The target is bacterial holo-[acyl-carrier-protein] synthase.

Target sequence: MIKGIGIDIIEIDRIGQAISKNNGFMDRIFTLNEQRLFEEKNNIMETIAGHFAAKEATAKALGTGIRNMKWKDIEILKDSLGKPYVELHNNAKTLADSMHIEQILISISHNKSNAVAQAIAI

Starting nanobody, numbered sequentially along the chain: QLQLVESGGGLVQPGGSLRLSCAASGFDFSDYWMAWVRQPHGKGLEYIAQIALLGAIAYYSDSVKGRFTISRDNAKNTLYLQMNSLKPEDTAMYYCAKSDLDSPNDYAYKGQGTQVTVSS

Every structure and change in binding here comes from a computer model of the interface, and none is measured.

## Step 1: A56S

We begin with A56S, in the nanobody's CDR2 loop, which is predicted to bind worse. Ala56 rests against the target's helical Glu39 and hydrogen-bonds to it through the backbone. With the more polar serine, the model cannot place the binder reliably, so the starting design remains the current lead.

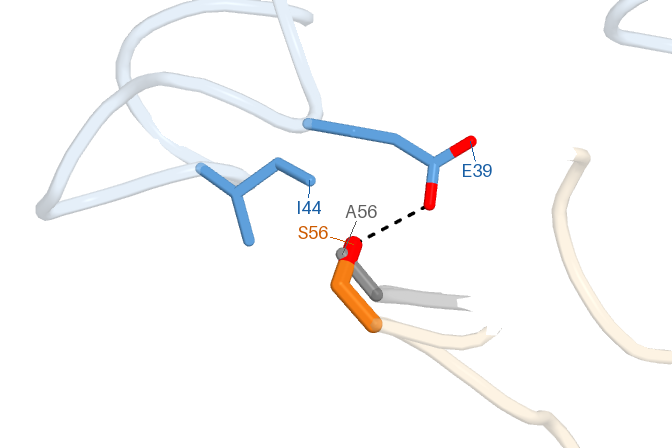
A56S near target Glu39 and Ile44, with the old side chain gray, the new one orange and target residues blue. The close-ups each come from a single predicted structure, whose polar contacts are dashed; only those that persist from model to model count as bonds in the text.

## Step 2: L54Q

L54Q also comes out behind in the prediction. Leu54 meets target Glu39 through both packing and a backbone hydrogen bond. Glutamine gives no dependable pose, perhaps because the spot needs leucine's nonpolar shape.

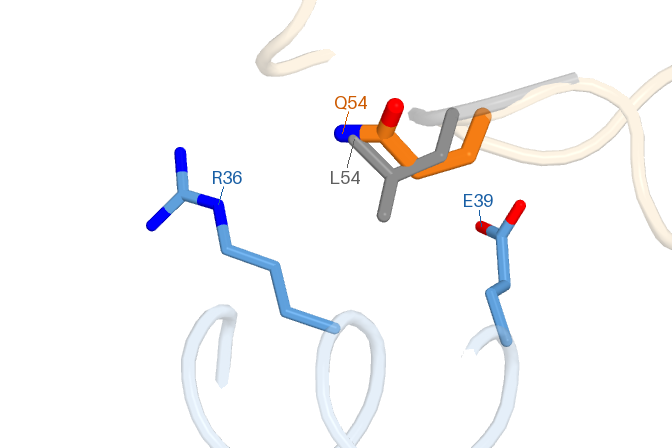
L54Q beside target Arg36 and Glu39.

## Step 3: P104G

With P104G, in CDR3, predicted binding is essentially unchanged. Pro104 leans on target Arg28, while glycine makes a backbone hydrogen bond to it. One contact may compensate for the other, and the proline stays.

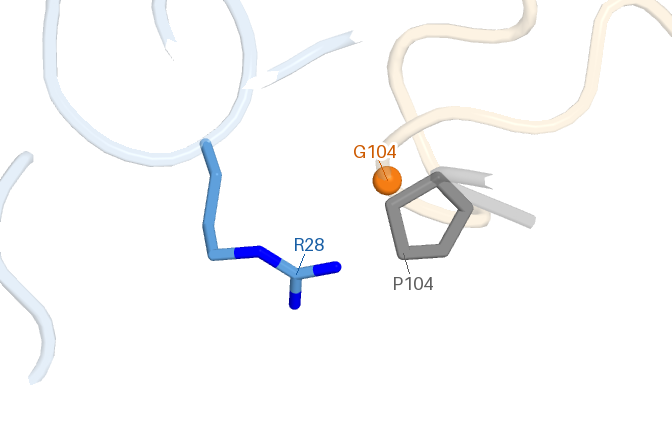
P104G beside target Arg28.

## Step 4: G55Y

Back in CDR2, G55Y reduces predicted binding. Gly55 supplies another backbone hydrogen bond to target Glu39, and the tyrosine variant has no clear placement. The turn may need glycine's small size or backbone freedom.

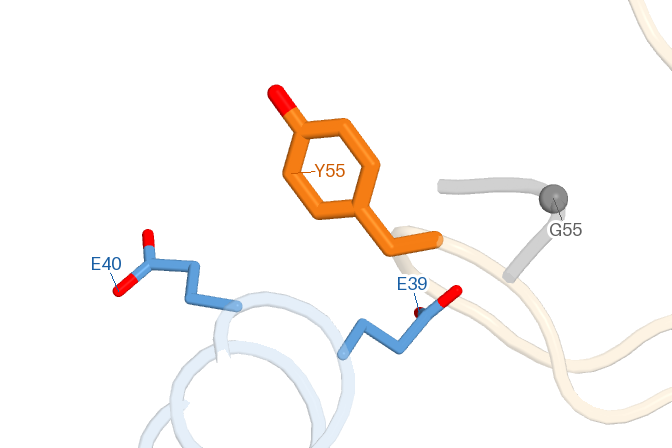
G55Y laid onto the earlier pose, near target Glu39 and Glu40.

## Step 5: L101P

L101P comes out far ahead in the prediction and becomes the current lead. Leucine and proline both lie against target Asp27, while the binder's Trp33 gains packing on target Ile19. Proline restricts the backbone, so it may hold CDR3 in a favorable shape, though the contacts alone hardly explain so large a gain.

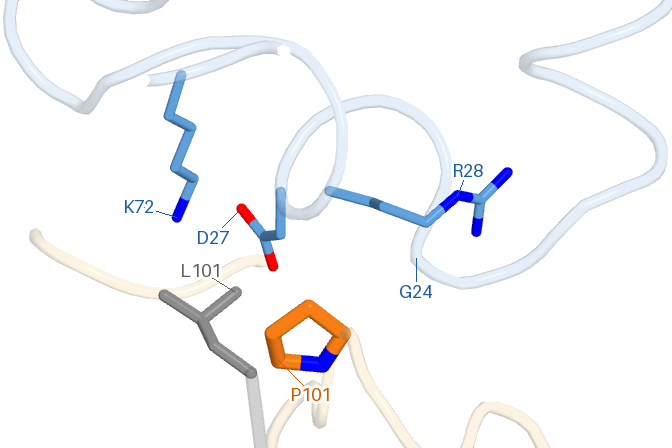
L101P among target Gly24, Asp27, Arg28 and Lys72.

## Step 6: A52R

Against this new lead, A52R is predicted to bind far worse. Ala52, in CDR2, only grazes target Glu39, and arginine leaves the complex uncertain. Its charge might seem to suit glutamate, but there is probably too little room.

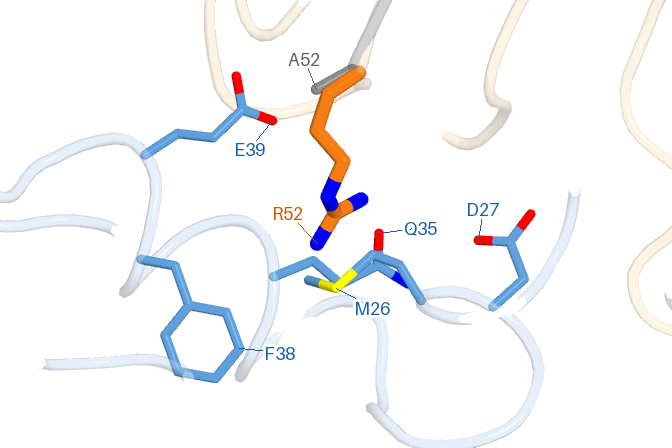
A52R laid onto the earlier pose, near target Gln35, Phe38 and Glu39.

## Step 7: L54V

Predicted binding is sharply reduced by L54V. In the current lead, Leu54 lies across target Arg36 and Glu39 and keeps its backbone bond to Glu39. Valine, also hydrophobic but shorter and branched nearer the backbone, yields no reliable pose. Together with glutamine, that suggests shape matters as well as polarity.

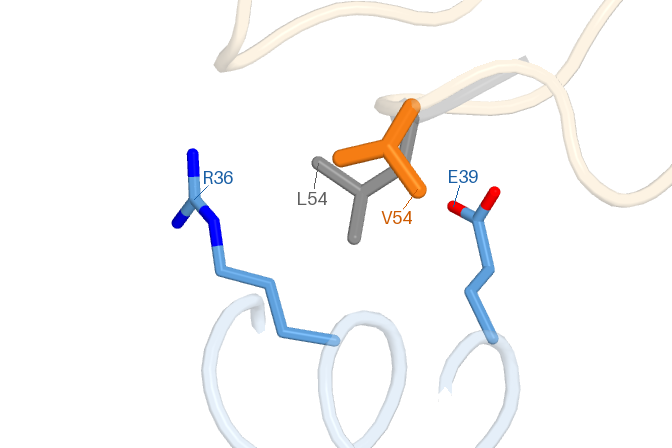
L54V beside target Arg36 and Glu39.

## Step 8: I57K

I57K falls far behind in the prediction. The binder's Ile57 sits on a hydrophobic patch formed by target Ile44 and Met45. With lysine the model finds no convincing arrangement, plausibly because burying a charge there is costly.

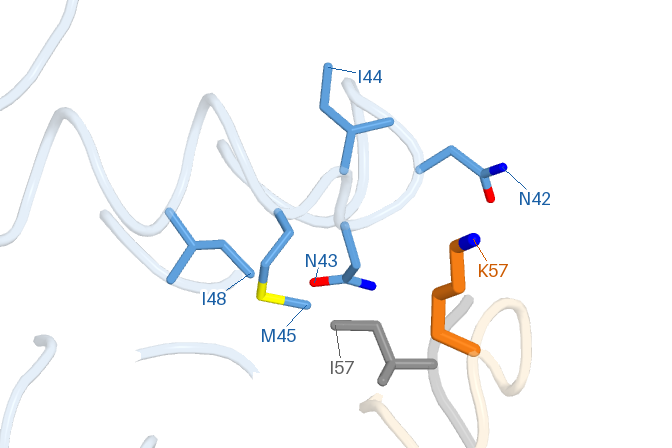
I57K near target Ile44, Met45 and Ile48.

## Step 9: A56S

A56S returns, now alongside Pro101, and is predicted to bind much worse. Serine keeps alanine's packing and backbone bond to target Glu39 and even adds a side-chain hydrogen bond to it. The contacts do not explain the loss, although stripping water from a hydroxyl can cost more than a new bond repays.

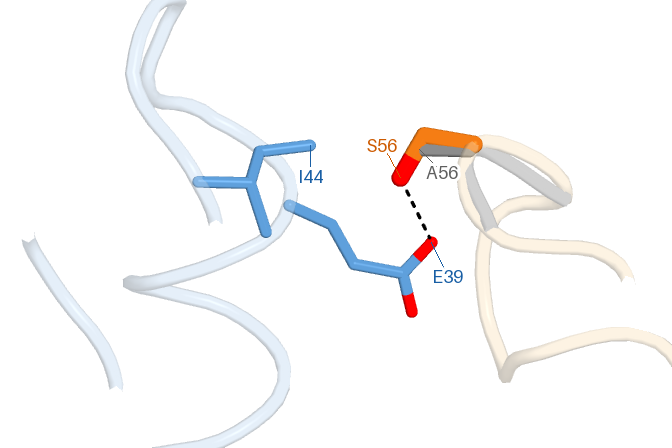
A56S beside target Glu39 and Ile44.

## Step 10: I57L

I57L improves predicted binding and is carried forward. Leucine keeps the contact with target Ile44 but gives up Met45. Elsewhere, binder Asn105 gains a hydrogen bond to target Arg28, and binder Trp33 loses its contact with target Ile19. A differently branched hydrophobic residue may let the whole nanobody settle more favorably.

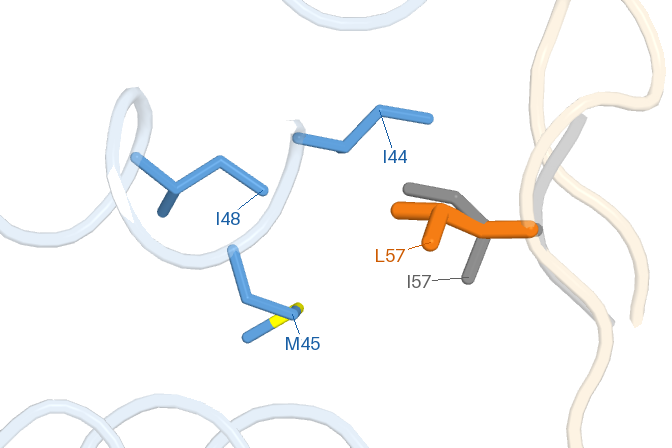
I57L near target Ile44, Met45 and Ile48.

## Step 11: L53Y+L54R

The pair L53Y+L54R comes out far behind in the prediction. Leu53 covers target Gln35, Leu54 covers Arg36 and Glu39, and both backbones bond to Glu39. The variant cannot be placed with confidence. Tyrosine's bulk or a positive charge beside target Arg36 could be responsible, but this step cannot separate them.

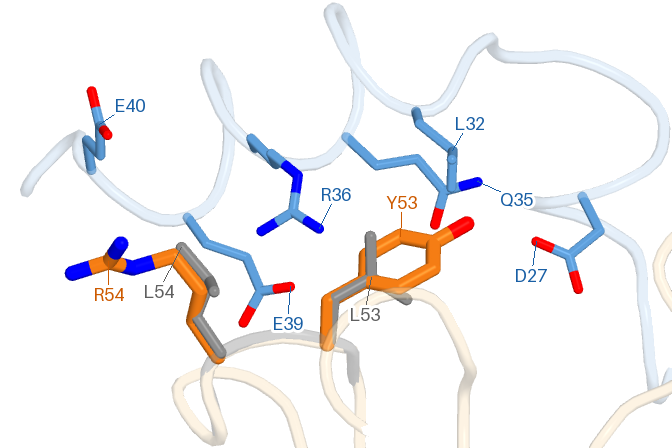
L53Y+L54R laid onto the earlier pose, near target Gln35, Arg36 and Glu39.

## Step 12: L53S

With L53S, predicted binding is greatly reduced. Leucine provides packing on target Gln35 and a backbone bond to Glu39, whereas serine leaves the pose unresolved. A small polar side chain probably cannot cover the same stretch of helix.

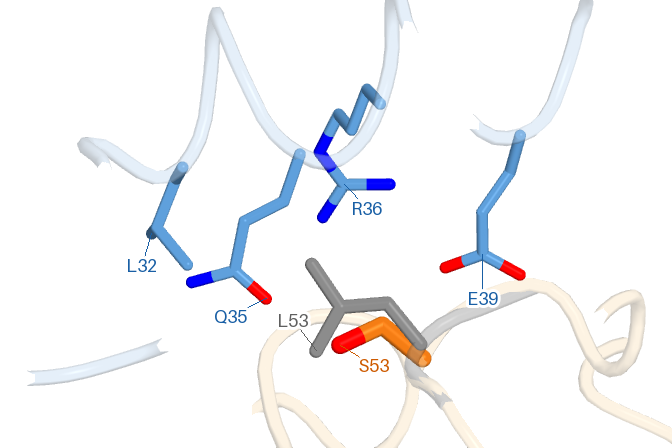
L53S laid onto the earlier pose, near target Leu32, Gln35 and Glu39.

## Step 13: A56D

A56D is predicted to bind far worse. Where alanine nestles against target Glu39 and bonds to it through the backbone, aspartate would bring two negative charges together. No trustworthy pose emerges, and with the serine results, this suggests a preference for something small and nonpolar.

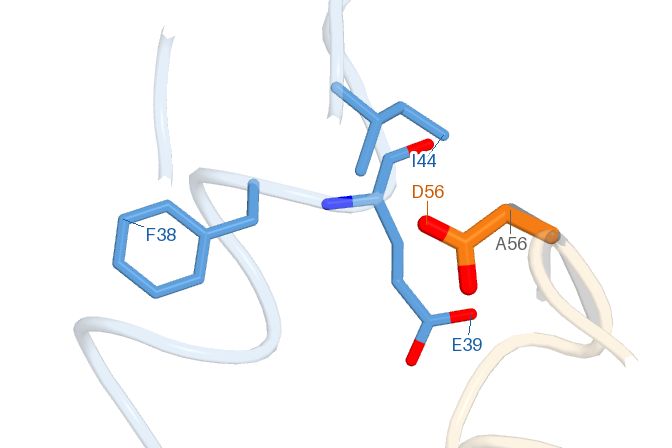
A56D laid onto the earlier pose, near target Phe38, Glu39 and Ile44.

## Step 14: D28T+Y59L

D28T+Y59L comes out ahead in the prediction, and both mutations join the current lead. Binder position 28, in CDR1, has no lasting target contact before or after. Leu59, at the edge of CDR2, meets the target's helical Ile19 and Ser20 as tyrosine does, and binder Gln50 picks up a hydrogen bond to target Asn23. Leucine may fit better, but neither mutation is tested alone, so the credit belongs to the pair.

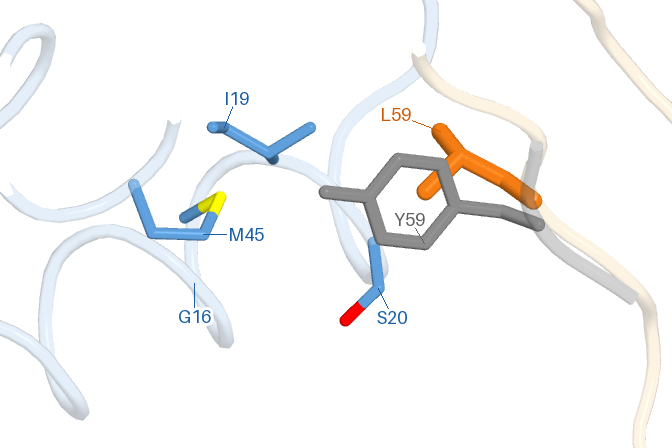
Y59L near target Gly16, Ile19, Ser20 and Met45.

## Step 15: P104S

P104S strongly reduces predicted binding. Pro104 now rests on target Gly24 and Arg28, while serine only brushes Asn22. Binder Gln50 trades its bond with target Asn23 for one to the Ile19 backbone. Binder Leu59 leaves target Ser20, while Trp33 and Leu57 gain packing on target Ile19 and Ile44, respectively. The interface seems to shift. Since glycine is tolerated in the starting design, keeping contact with Arg28 may matter more than the proline ring itself.

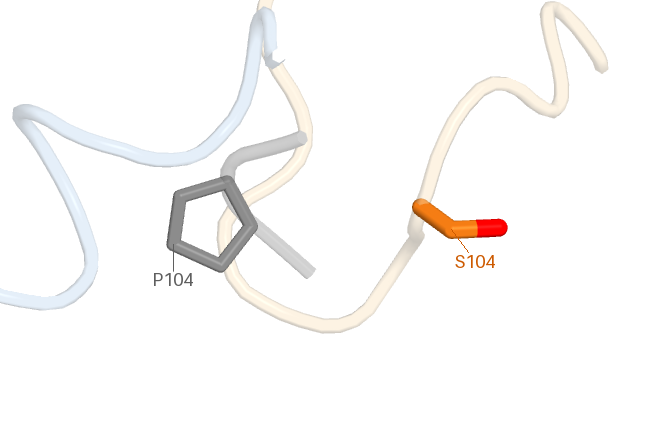
P104S with the old binder laid onto the new pose and no target residue close enough to draw.

## Step 16: L54I+G55P

The prediction puts L54I+G55P far behind. Both original residues bond to target Glu39 through their backbones, with Leu54 also lying against Arg36 and Glu39. The variant has no settled placement. Proline lacks a backbone hydrogen to donate and isoleucine changes the branching, so either could disrupt the turn.

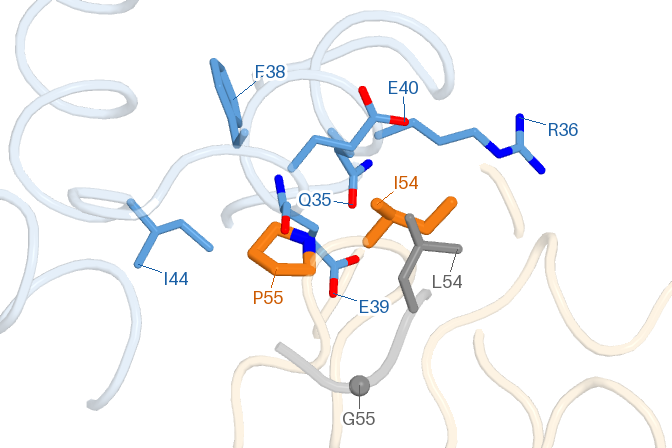
L54I+G55P laid onto the earlier pose, near target Arg36, Glu39 and Glu40.

## Step 17: L53R

L53R is predicted to bind much worse. Leu53 touches target Gln35 and makes a backbone bond to Glu39, but with arginine the model is unsure where the binder sits. A long, charged side chain may fit poorly here, especially near target Arg36.

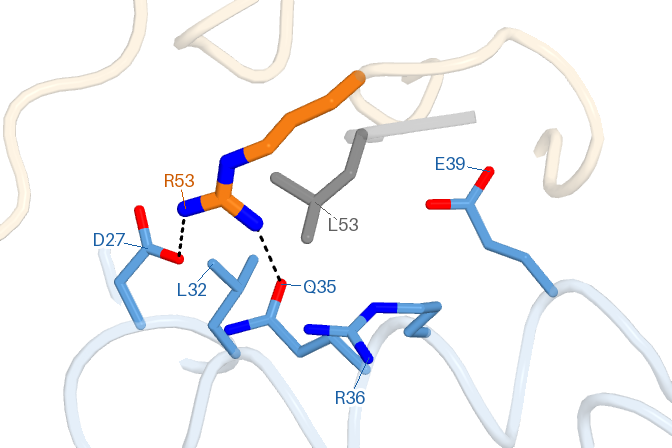
L53R among target Leu32, Gln35, Arg36 and Glu39.

## What this target wants

The best design overall carries D28T+I57L+Y59L+L101P. It has a confidently modelled interface and is predicted to bind far better than the start.

Final sequence: QLQLVESGGGLVQPGGSLRLSCAASGFTFSDYWMAWVRQPHGKGLEYIAQIALLGALALYSDSVKGRFTISRDNAKNTLYLQMNSLKPEDTAMYYCAKSDPDSPNDYAYKGQGTQVTVSS

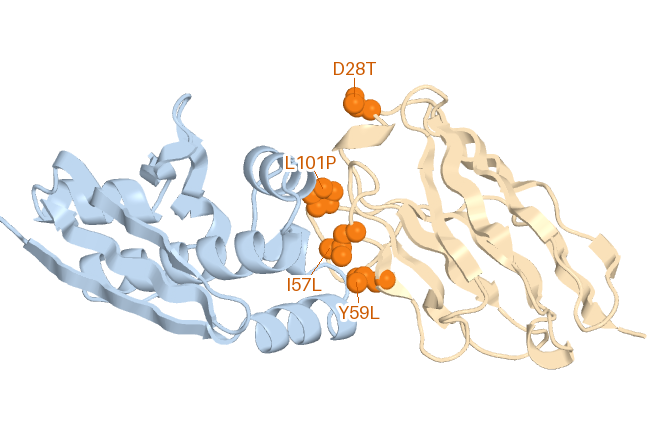
The final complex, with the target pale blue, the binder pale orange and side chains that differ from the start as orange spheres.

Above all, the predictions favor a CDR2 turn whose backbone, from Leu53 to Ala56, hydrogen-bonds to target Glu39. They prefer leucines at 53 and 54, glycine at 55 and small alanines at 52 and 56. Every substitution tried in that stretch comes out behind, even conservative ones.

Around the turn, binder Asp31 forms a salt bridge with target Arg36 and touches Leu32, Trp33 engages target Met26 and Gln35, and Gln50 bonds to target Asn23. The predictions favor hydrophobic leucine at binder position 57 and, in company with Thr28, at 59, where it meets target Ile19 and Ser20.

In CDR3 they favor proline at 101, although neither it nor Leu57 shows a steady contact in the final model. Pro104 and Asn105 hold target Arg28. What to avoid, by these predictions, is serine at 104, lysine at 57, and added charge, polarity or bulk in the turn around target Glu39.